Designing a nanobody against OX-2 membrane glycoprotein

Target, the Ig-like V-type domain of human OX-2 membrane glycoprotein: QVQVVTQDEREQLYTPASLKCSLQNAQEALIVTWQKKKAVSPENMVTFSENHGVVIQPAYKDKINITQLGLQNSTITFWNITLEDEGCYMCLFNTFGFGKISGTACLTVYV

Starting nanobody, numbered sequentially rather than by an antibody scheme: EVQLVESGGGLVQPGRSLTLSCAASGFTSGNYVDGWYRQAPGKQRELVAAIYRGRIKYADSVKGRFTISRDNAKNSIYLQMNSLRPEDTALYYCARYDVYDPDLDDGVWGQGTQVTVSS

Predicted starting complex, target first:
């Protein structure tokens, strides 16, 4: 029972890359958050909500943006990937009353 | 220290009413979704009602019978349960989460209050 459909990507170093998440059920999300998975704890990157729009964490301001706006489908785009960007990312849909629903999309970087 | 404490559960006959209360303490001002959830033995926890700002959502099984409300002055969330049925028997929890919490945990949960609807 997959609640979020994700799309892994393999992209060349120093080119753009996009990761996608799609919420599959009829649940209403209030906010979507993208996080980078790290060894210690995940790191928040960007959020989107109807009330506040796109909010990008300072460390990611010139690195990424949400390029598909929405609370059912969300796309994050890296403008110019580096080897440090390789890894798995989580999209979290914070639903209205039905808890958090998440998916994982992984980026592989080749030279 | 943030805390949610439910009260108002009990044993009632079908067709009667109960009001559940959830007292919130230790929270700062924020953008909170508040909700009531229930779990019957052997079943998964399900949403009963949620409130966010001026928006309210109910599970289909309780629409027209249950009403959620929030009293910000008392830091309390209420569930008015009318026309109770045996199927409403469950442990009822309140929960609160900040919409913009960067960690996006499942929020804060109370310990629950039992509602039993039986002849």
């Amino acid at each position: 029972q997959v609640q979020v459909v994700t799309q892994d990507e393999r992209e060349q170093l120093y080119t753009p890359a996009s990761l996608k998440c799609s919420l599959q059920n009829a649940q209403e999300a209030l906010i979507v958050t993208w996080q980078k998975k790290k060894a210690v704890s995940p790191e928040n990157m960007v959020t989107f909500s109807e009330n506040h729009g796109v909010v990008i964490q300072p460390a990611y301001k010139d690195k990424i943006n949400i390029t598909q706006l929405g609370l059912q489908n969300s796309t994050i785009t890296f403008w110019n990937i580096t080897l440090e960007d390789e890894g798995c990312y989580m999209c979290l849909f914070n639903t209205f009353g039905f808890g958090k629903i998440s998916g994982t999309a992984c980026l592989t970087v080749y030279v | 220290e943030v805390q949610l404490v439910e009260s108002g559960g009990g044993l009632v006959q079908p067709g009667r009413s109960l009001t559940l209360s959830c007292a919130a303490s230790g929270f700062t001002s924020g953008n909170y979704v508040d909700g009531w959830y229930r779990q019957a033995p052997g079943k998964q926890r399900e949403l009963v009602a949620a409130i966010y700002r001026g928006r309210i959502k109910y599970a289909d099984s309780v629409k027209g019978r249950f009403t959620i409300s929030r009293d910000n002055a008392k830091n309390s969330i209420y569930l008015q349960m009318n026309s109770l049925r045996p199927e409403d028997t469950a442990l009822y929890y309140c929960a609160r989460y900040d919409v913009y919490d960067p960690d996006l945990d499942d929020g804060v949960w109370g310990q629950g209050t039992q509602v039993t609807v039986s002849s």

Every structure and binding outcome described here is a computational prediction, not a measurement.

1. The first candidate carries Y100W and D106G in CDR3 and ranks about level with the starting design, which remains the reference. Tryptophan rests against target Ile31 and His52 as tyrosine does, but lacks its hydrogen bonds to target Ser49 and His52. Glycine gives up a marginal contact with target Lys100. The ring at position 100 may matter more than those bonds.

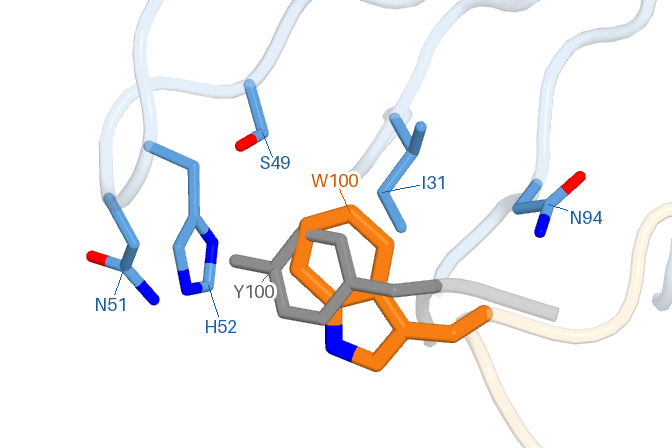
Y100W beside target Ile31, Ser49 and His52, with the old side chain gray, the new one orange and target residues blue. The close-ups each come from a single predicted structure, whose polar contacts are dashed; the text follows the consensus of the predictions, so the two can differ.

2. Y52W in CDR2 with D101S in CDR3 is predicted to improve binding and becomes the reference. Tryptophan still covers target Leu30 and Phe96, though the hydrogen bond to target Asn51 disappears. Where Asp101 has no stable partner, the serine's backbone bonds to target Asn94 and Lys100. Neighboring backbone bonds also shift, suggesting that CDR3 settles differently, but either substitution could supply the gain.

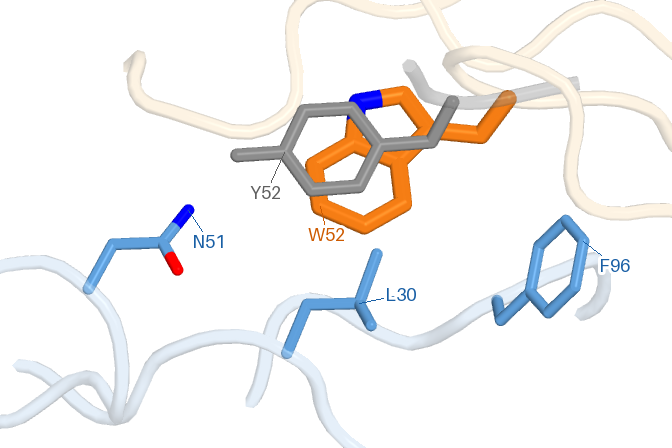
Y52W with target Leu30, Asn51 and Phe96.

3. With I56T in CDR2 and P102T in CDR3, the design ranks higher, and both are kept. Position 56 only grazes target Phe96 before and after. Threonine at 102 retains contact with target Thr33, trades Asn44 for Leu92, and bonds to target Gln35 through its side chain where proline uses its backbone. Binder Ser101 also gains a bond to target Lys100, so CDR3 seems the likelier source of improvement.

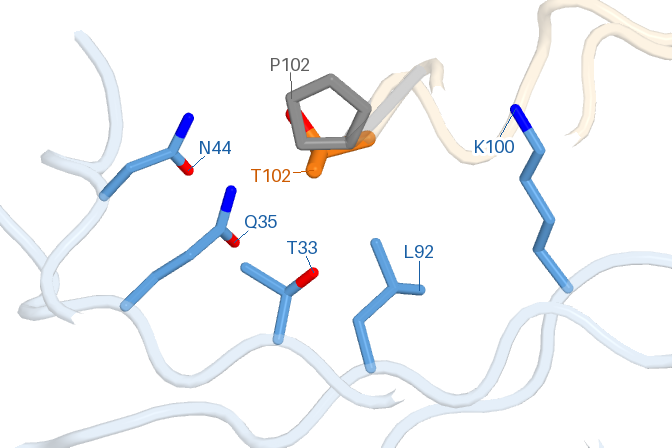
P102T among target Thr33, Gln35, Asn44 and Leu92.

4. The modelled interaction gets weaker with R55N in CDR2 and Y97T in CDR3. Asparagine still meets target Phe96 but, being neutral, loses the salt bridge to target Glu28. Threonine makes none of tyrosine's hydrogen bonds to the target backbone from Thr95 to Gly99. Either loss could explain the result.

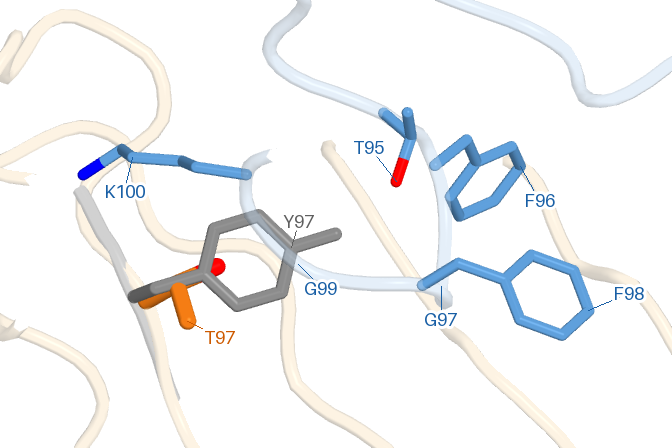
Y97T beside the target stretch from Thr95 to Lys100.

5. R53D in CDR2 with D98Y in CDR3 underperforms in silico. Position 53 loses only a faint contact with target Asn51. More tellingly, position 98 loses its backbone bond to target Lys100, and binder Tyr97 its bond to target Gly99, suggesting a disturbed CDR3.

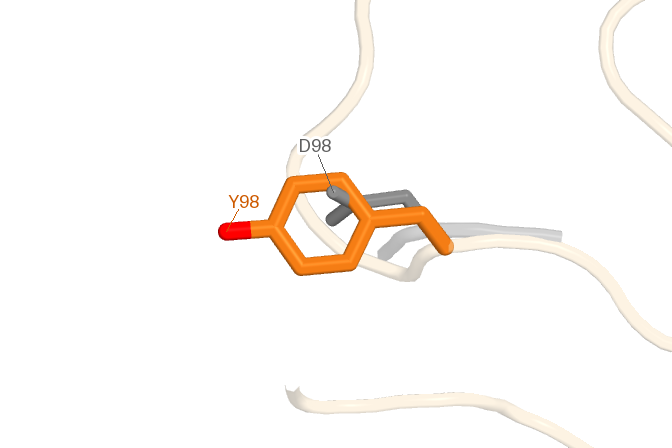
D98Y, with no target residue near enough to draw.

6. A50F and W52L, both in CDR2, make a candidate far inferior by the score. In the reference, both positions touch target Phe96, and the tryptophan also reaches target Leu30. The variant cannot be placed reliably, so crowding by phenylalanine and loss of the broad tryptophan surface are only possible explanations.

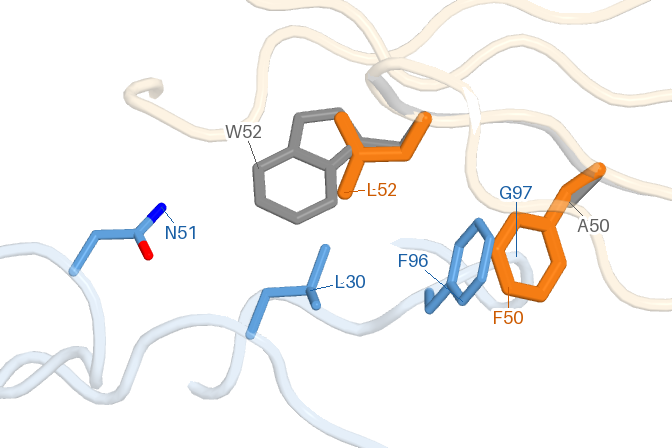
A50F and W52L laid onto the earlier design's pose, near target Leu30 and Phe96.

7. Another CDR2 pair, R53K and K57E, is predicted to impair binding severely. The reference's Arg53 merely brushes target Asn51, whereas its Lys57 lies against target Phe96 and bonds to that residue's backbone. Glutamate cannot donate such a bond, which makes the charge reversal the likelier cause, although no dependable pose is available to check this.

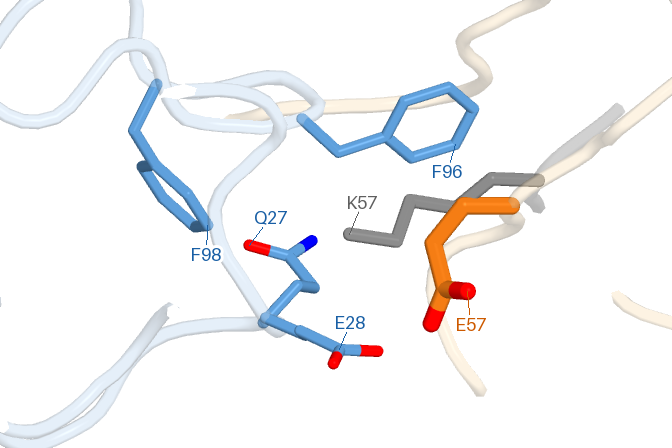
K57E with target Gln27, Glu28, Phe96 and Phe98.

8. The CDR3 substitutions Y100L and S101A together rank lower. Tyrosine sits against target Ile31 and His52, while leucine only skims target Ile31 and Asn94. Alanine keeps the backbone bond to target Asn94 but loses serine's bonds to target Lys100. Both the missing ring and the missing serine hydroxyl may contribute.

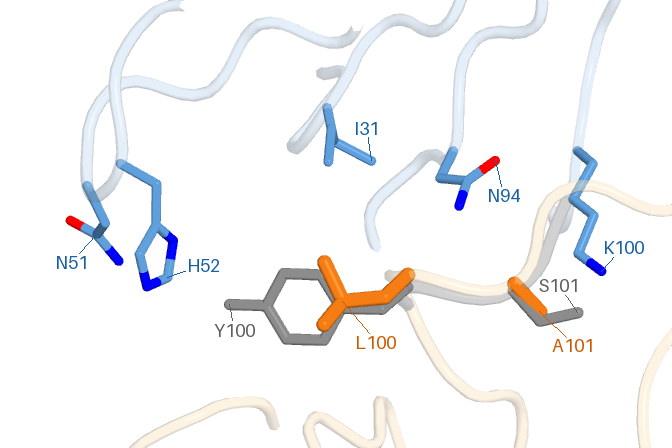
Y100L and S101A near target Ile31, His52, Asn94 and Lys100.

9. R53Q in CDR2 with L104E in CDR3 outperforms the reference in silico and replaces it. Glutamine drops arginine's slight contact with target Asn51. Glutamate preserves leucine's contacts with target Leu92 and Lys100 and adds a hydrogen bond to target Ser102. Binder Thr102 gains a bond to target Asn44, while binder Ser101 loses its side-chain bond to target Lys100. The new polar contacts plausibly outweigh the losses.

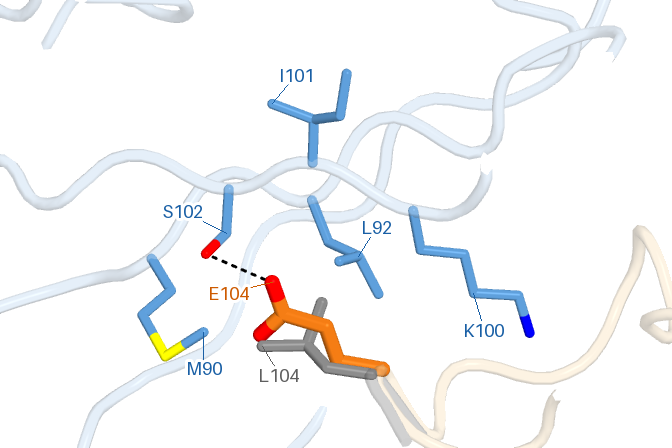
L104E among target Met90, Leu92, Lys100 and Ser102.

10. With Y97M and G107I in CDR3, the modelled interaction gets stronger, giving a new reference. Methionine exchanges tyrosine's bonds to the target backbone for packing along target Asn94, Gly99 and Lys100. Isoleucine reaches target Gly99 from a previously unengaged position, and binder Glu104 now meets target Met90. A closer fit may compensate for the lost hydrogen bonds.

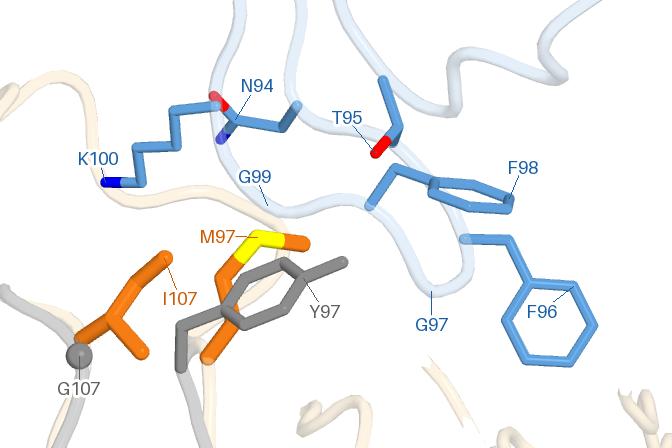
Y97M and G107I beside the target stretch from Asn94 to Lys100.

11. S101D and T102P restore the starting residues at these CDR3 positions, and the candidate ranks far lower. Aspartate keeps the backbone bonds to target Asn94 and Lys100. Proline still touches target Thr33 and Asn44 but lacks threonine's hydrogen bonds to target Gln35 and Asn44, and binder Glu104 leaves target Met90. Proline may constrain the loop, though the contacts only partly explain so large a drop.

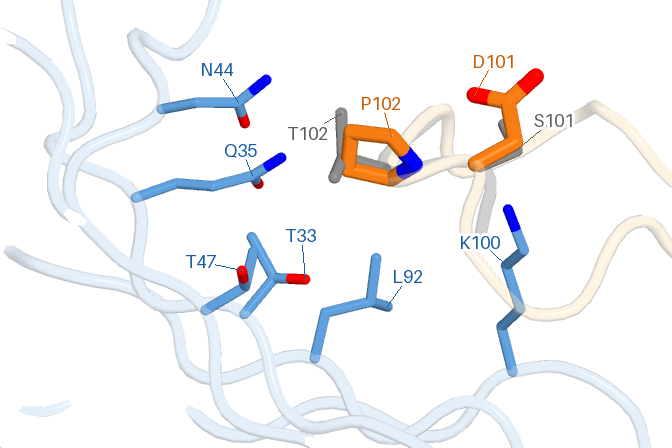
S101D and T102P with target Thr33, Gln35, Asn44 and Lys100.

12. V33N in CDR1 with K57W in CDR2 underperforms greatly in silico. Position 33 trades target Phe96 for Leu30, Phe98 and a bond to the Thr95 backbone. Tryptophan touches target Phe96 without lysine's hydrogen bond. Binder Met97 moves from target Asn94 and Gly99 to Phe98, suggesting a shifted, less favorable pose despite the new contacts.

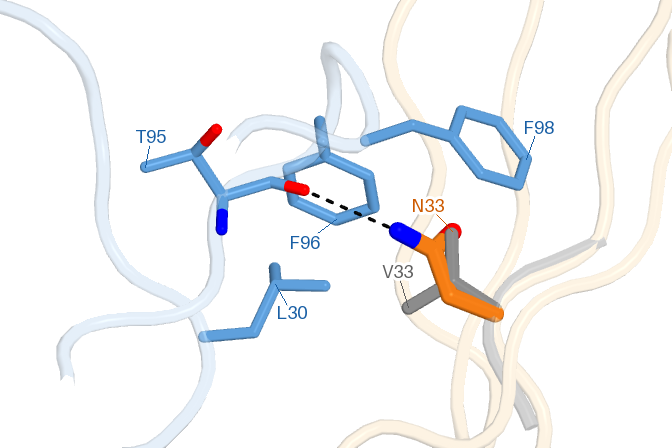
V33N near target Leu30, Thr95, Phe96 and Phe98, with the old binder laid onto the new pose.

13. Combining M97Y and Y100D in CDR3 is predicted to impair binding. Tyrosine at 97 recovers its bonds to the target backbone, but aspartate at 100 scarcely reaches target Ile31 and loses target His52 and Asn51. Nearby backbone bonds to target Asn94 and Gln35 also vanish. Losing the ring at 100 probably hurts, and losing methionine may too.

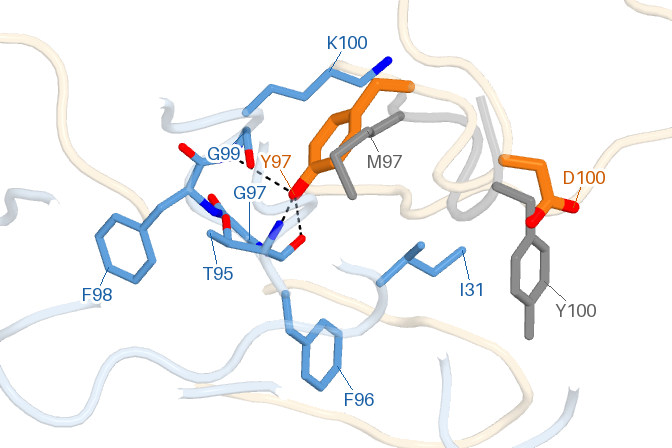
M97Y and Y100D with target Ile31 and Thr95 through Lys100.

14. The candidate with T56Y in CDR2 and S101Q in CDR3 is inferior by the score. Position 56 stays at the fringe of target Phe96, and glutamine keeps serine's backbone bonds to target Asn94 and Lys100. The contacts do not explain this result.

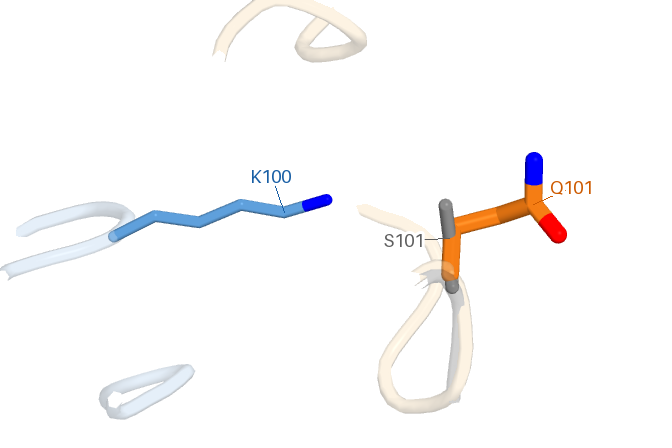
S101Q beside target Lys100.

15. After V33L in CDR1 and M97T in CDR3, the modelled interaction gets much weaker. Leucine touches target Phe98 as well as Phe96, while threonine meets target Phe98 in place of Asn94, Gly99 and Lys100. Binder Lys57 loses its bond to target Phe96. As in candidate 12, extra contact with target Phe98 seems to signal a displaced interface.

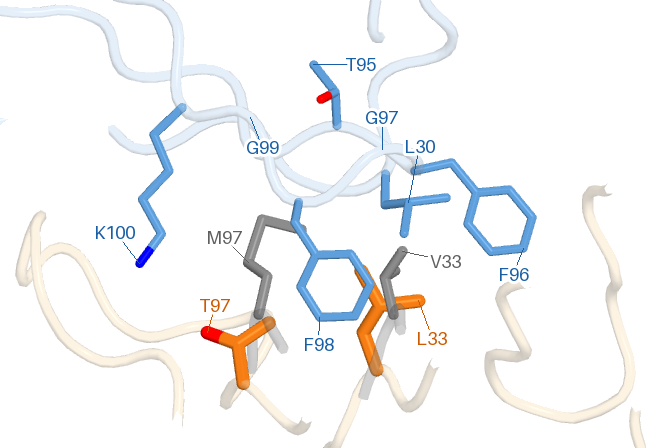
V33L and M97T near target Phe96, Phe98, Gly99 and Lys100.

16. Y100L with E104G, both in CDR3, ranks much lower. Leucine again makes only glancing contact with target Ile31 and Asn94, losing His52 and Asn51. Glycine gives up target Met90 and may loosen the loop. The drop could reflect both losses.

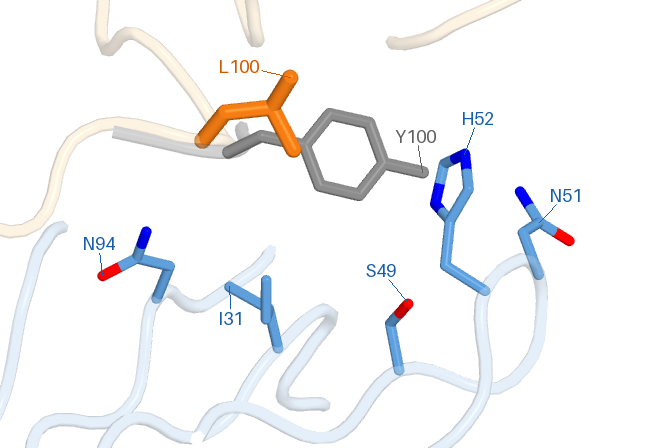
Y100L with target Ile31, Asn51, His52 and Asn94.

The best design is candidate 10, which carries Y52W, R53Q, I56T, Y97M, D101S, P102T, L104E and G107I. It ranks far higher than the start, and its interface is predicted with confidence.

Final sequence: EVQLVESGGGLVQPGRSLTLSCAASGFTSGNYVDGWYRQAPGKQRELVAAIWQGRTKYADSVKGRFTISRDNAKNSIYLQMNSLRPEDTALYYCARMDVYSTDEDDIVWGQGTQVTVSS

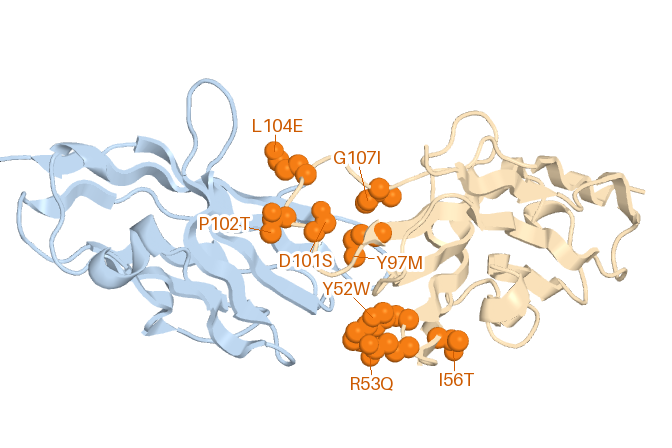
The final complex, with the target pale blue, the binder pale orange and side chains that differ from the start as orange spheres.

The predictions favor a binder that surrounds target Phe96 with small nonpolar side chains at 33 and 50, an aromatic at 52, and the long, positive Arg55 and Lys57. The arginine also pairs with target Glu28, and the lysine bonds to the target backbone. The binder's framework residues Tyr37 and Leu47 hold the adjoining target Gly97 and Phe98.

In CDR3, they favor nonpolar Met97 and Ile107 against target Gly99, an aromatic at 100 over target Ile31 and His52, small hydroxyl-bearing residues at 101 and 102, and glutamate at 104 beside target Met90. The loop's backbone bonds to target Gln35, Asn94 and Lys100, and binder Asp106 forms a salt bridge with that lysine.

Because substitutions come in pairs, each preference is an inference. With that caution, the predictions argue against disturbing the residues around target Phe96, shortening position 97 to threonine, removing the ring at 100, restoring Asp101 with Pro102, or reducing position 104 to glycine.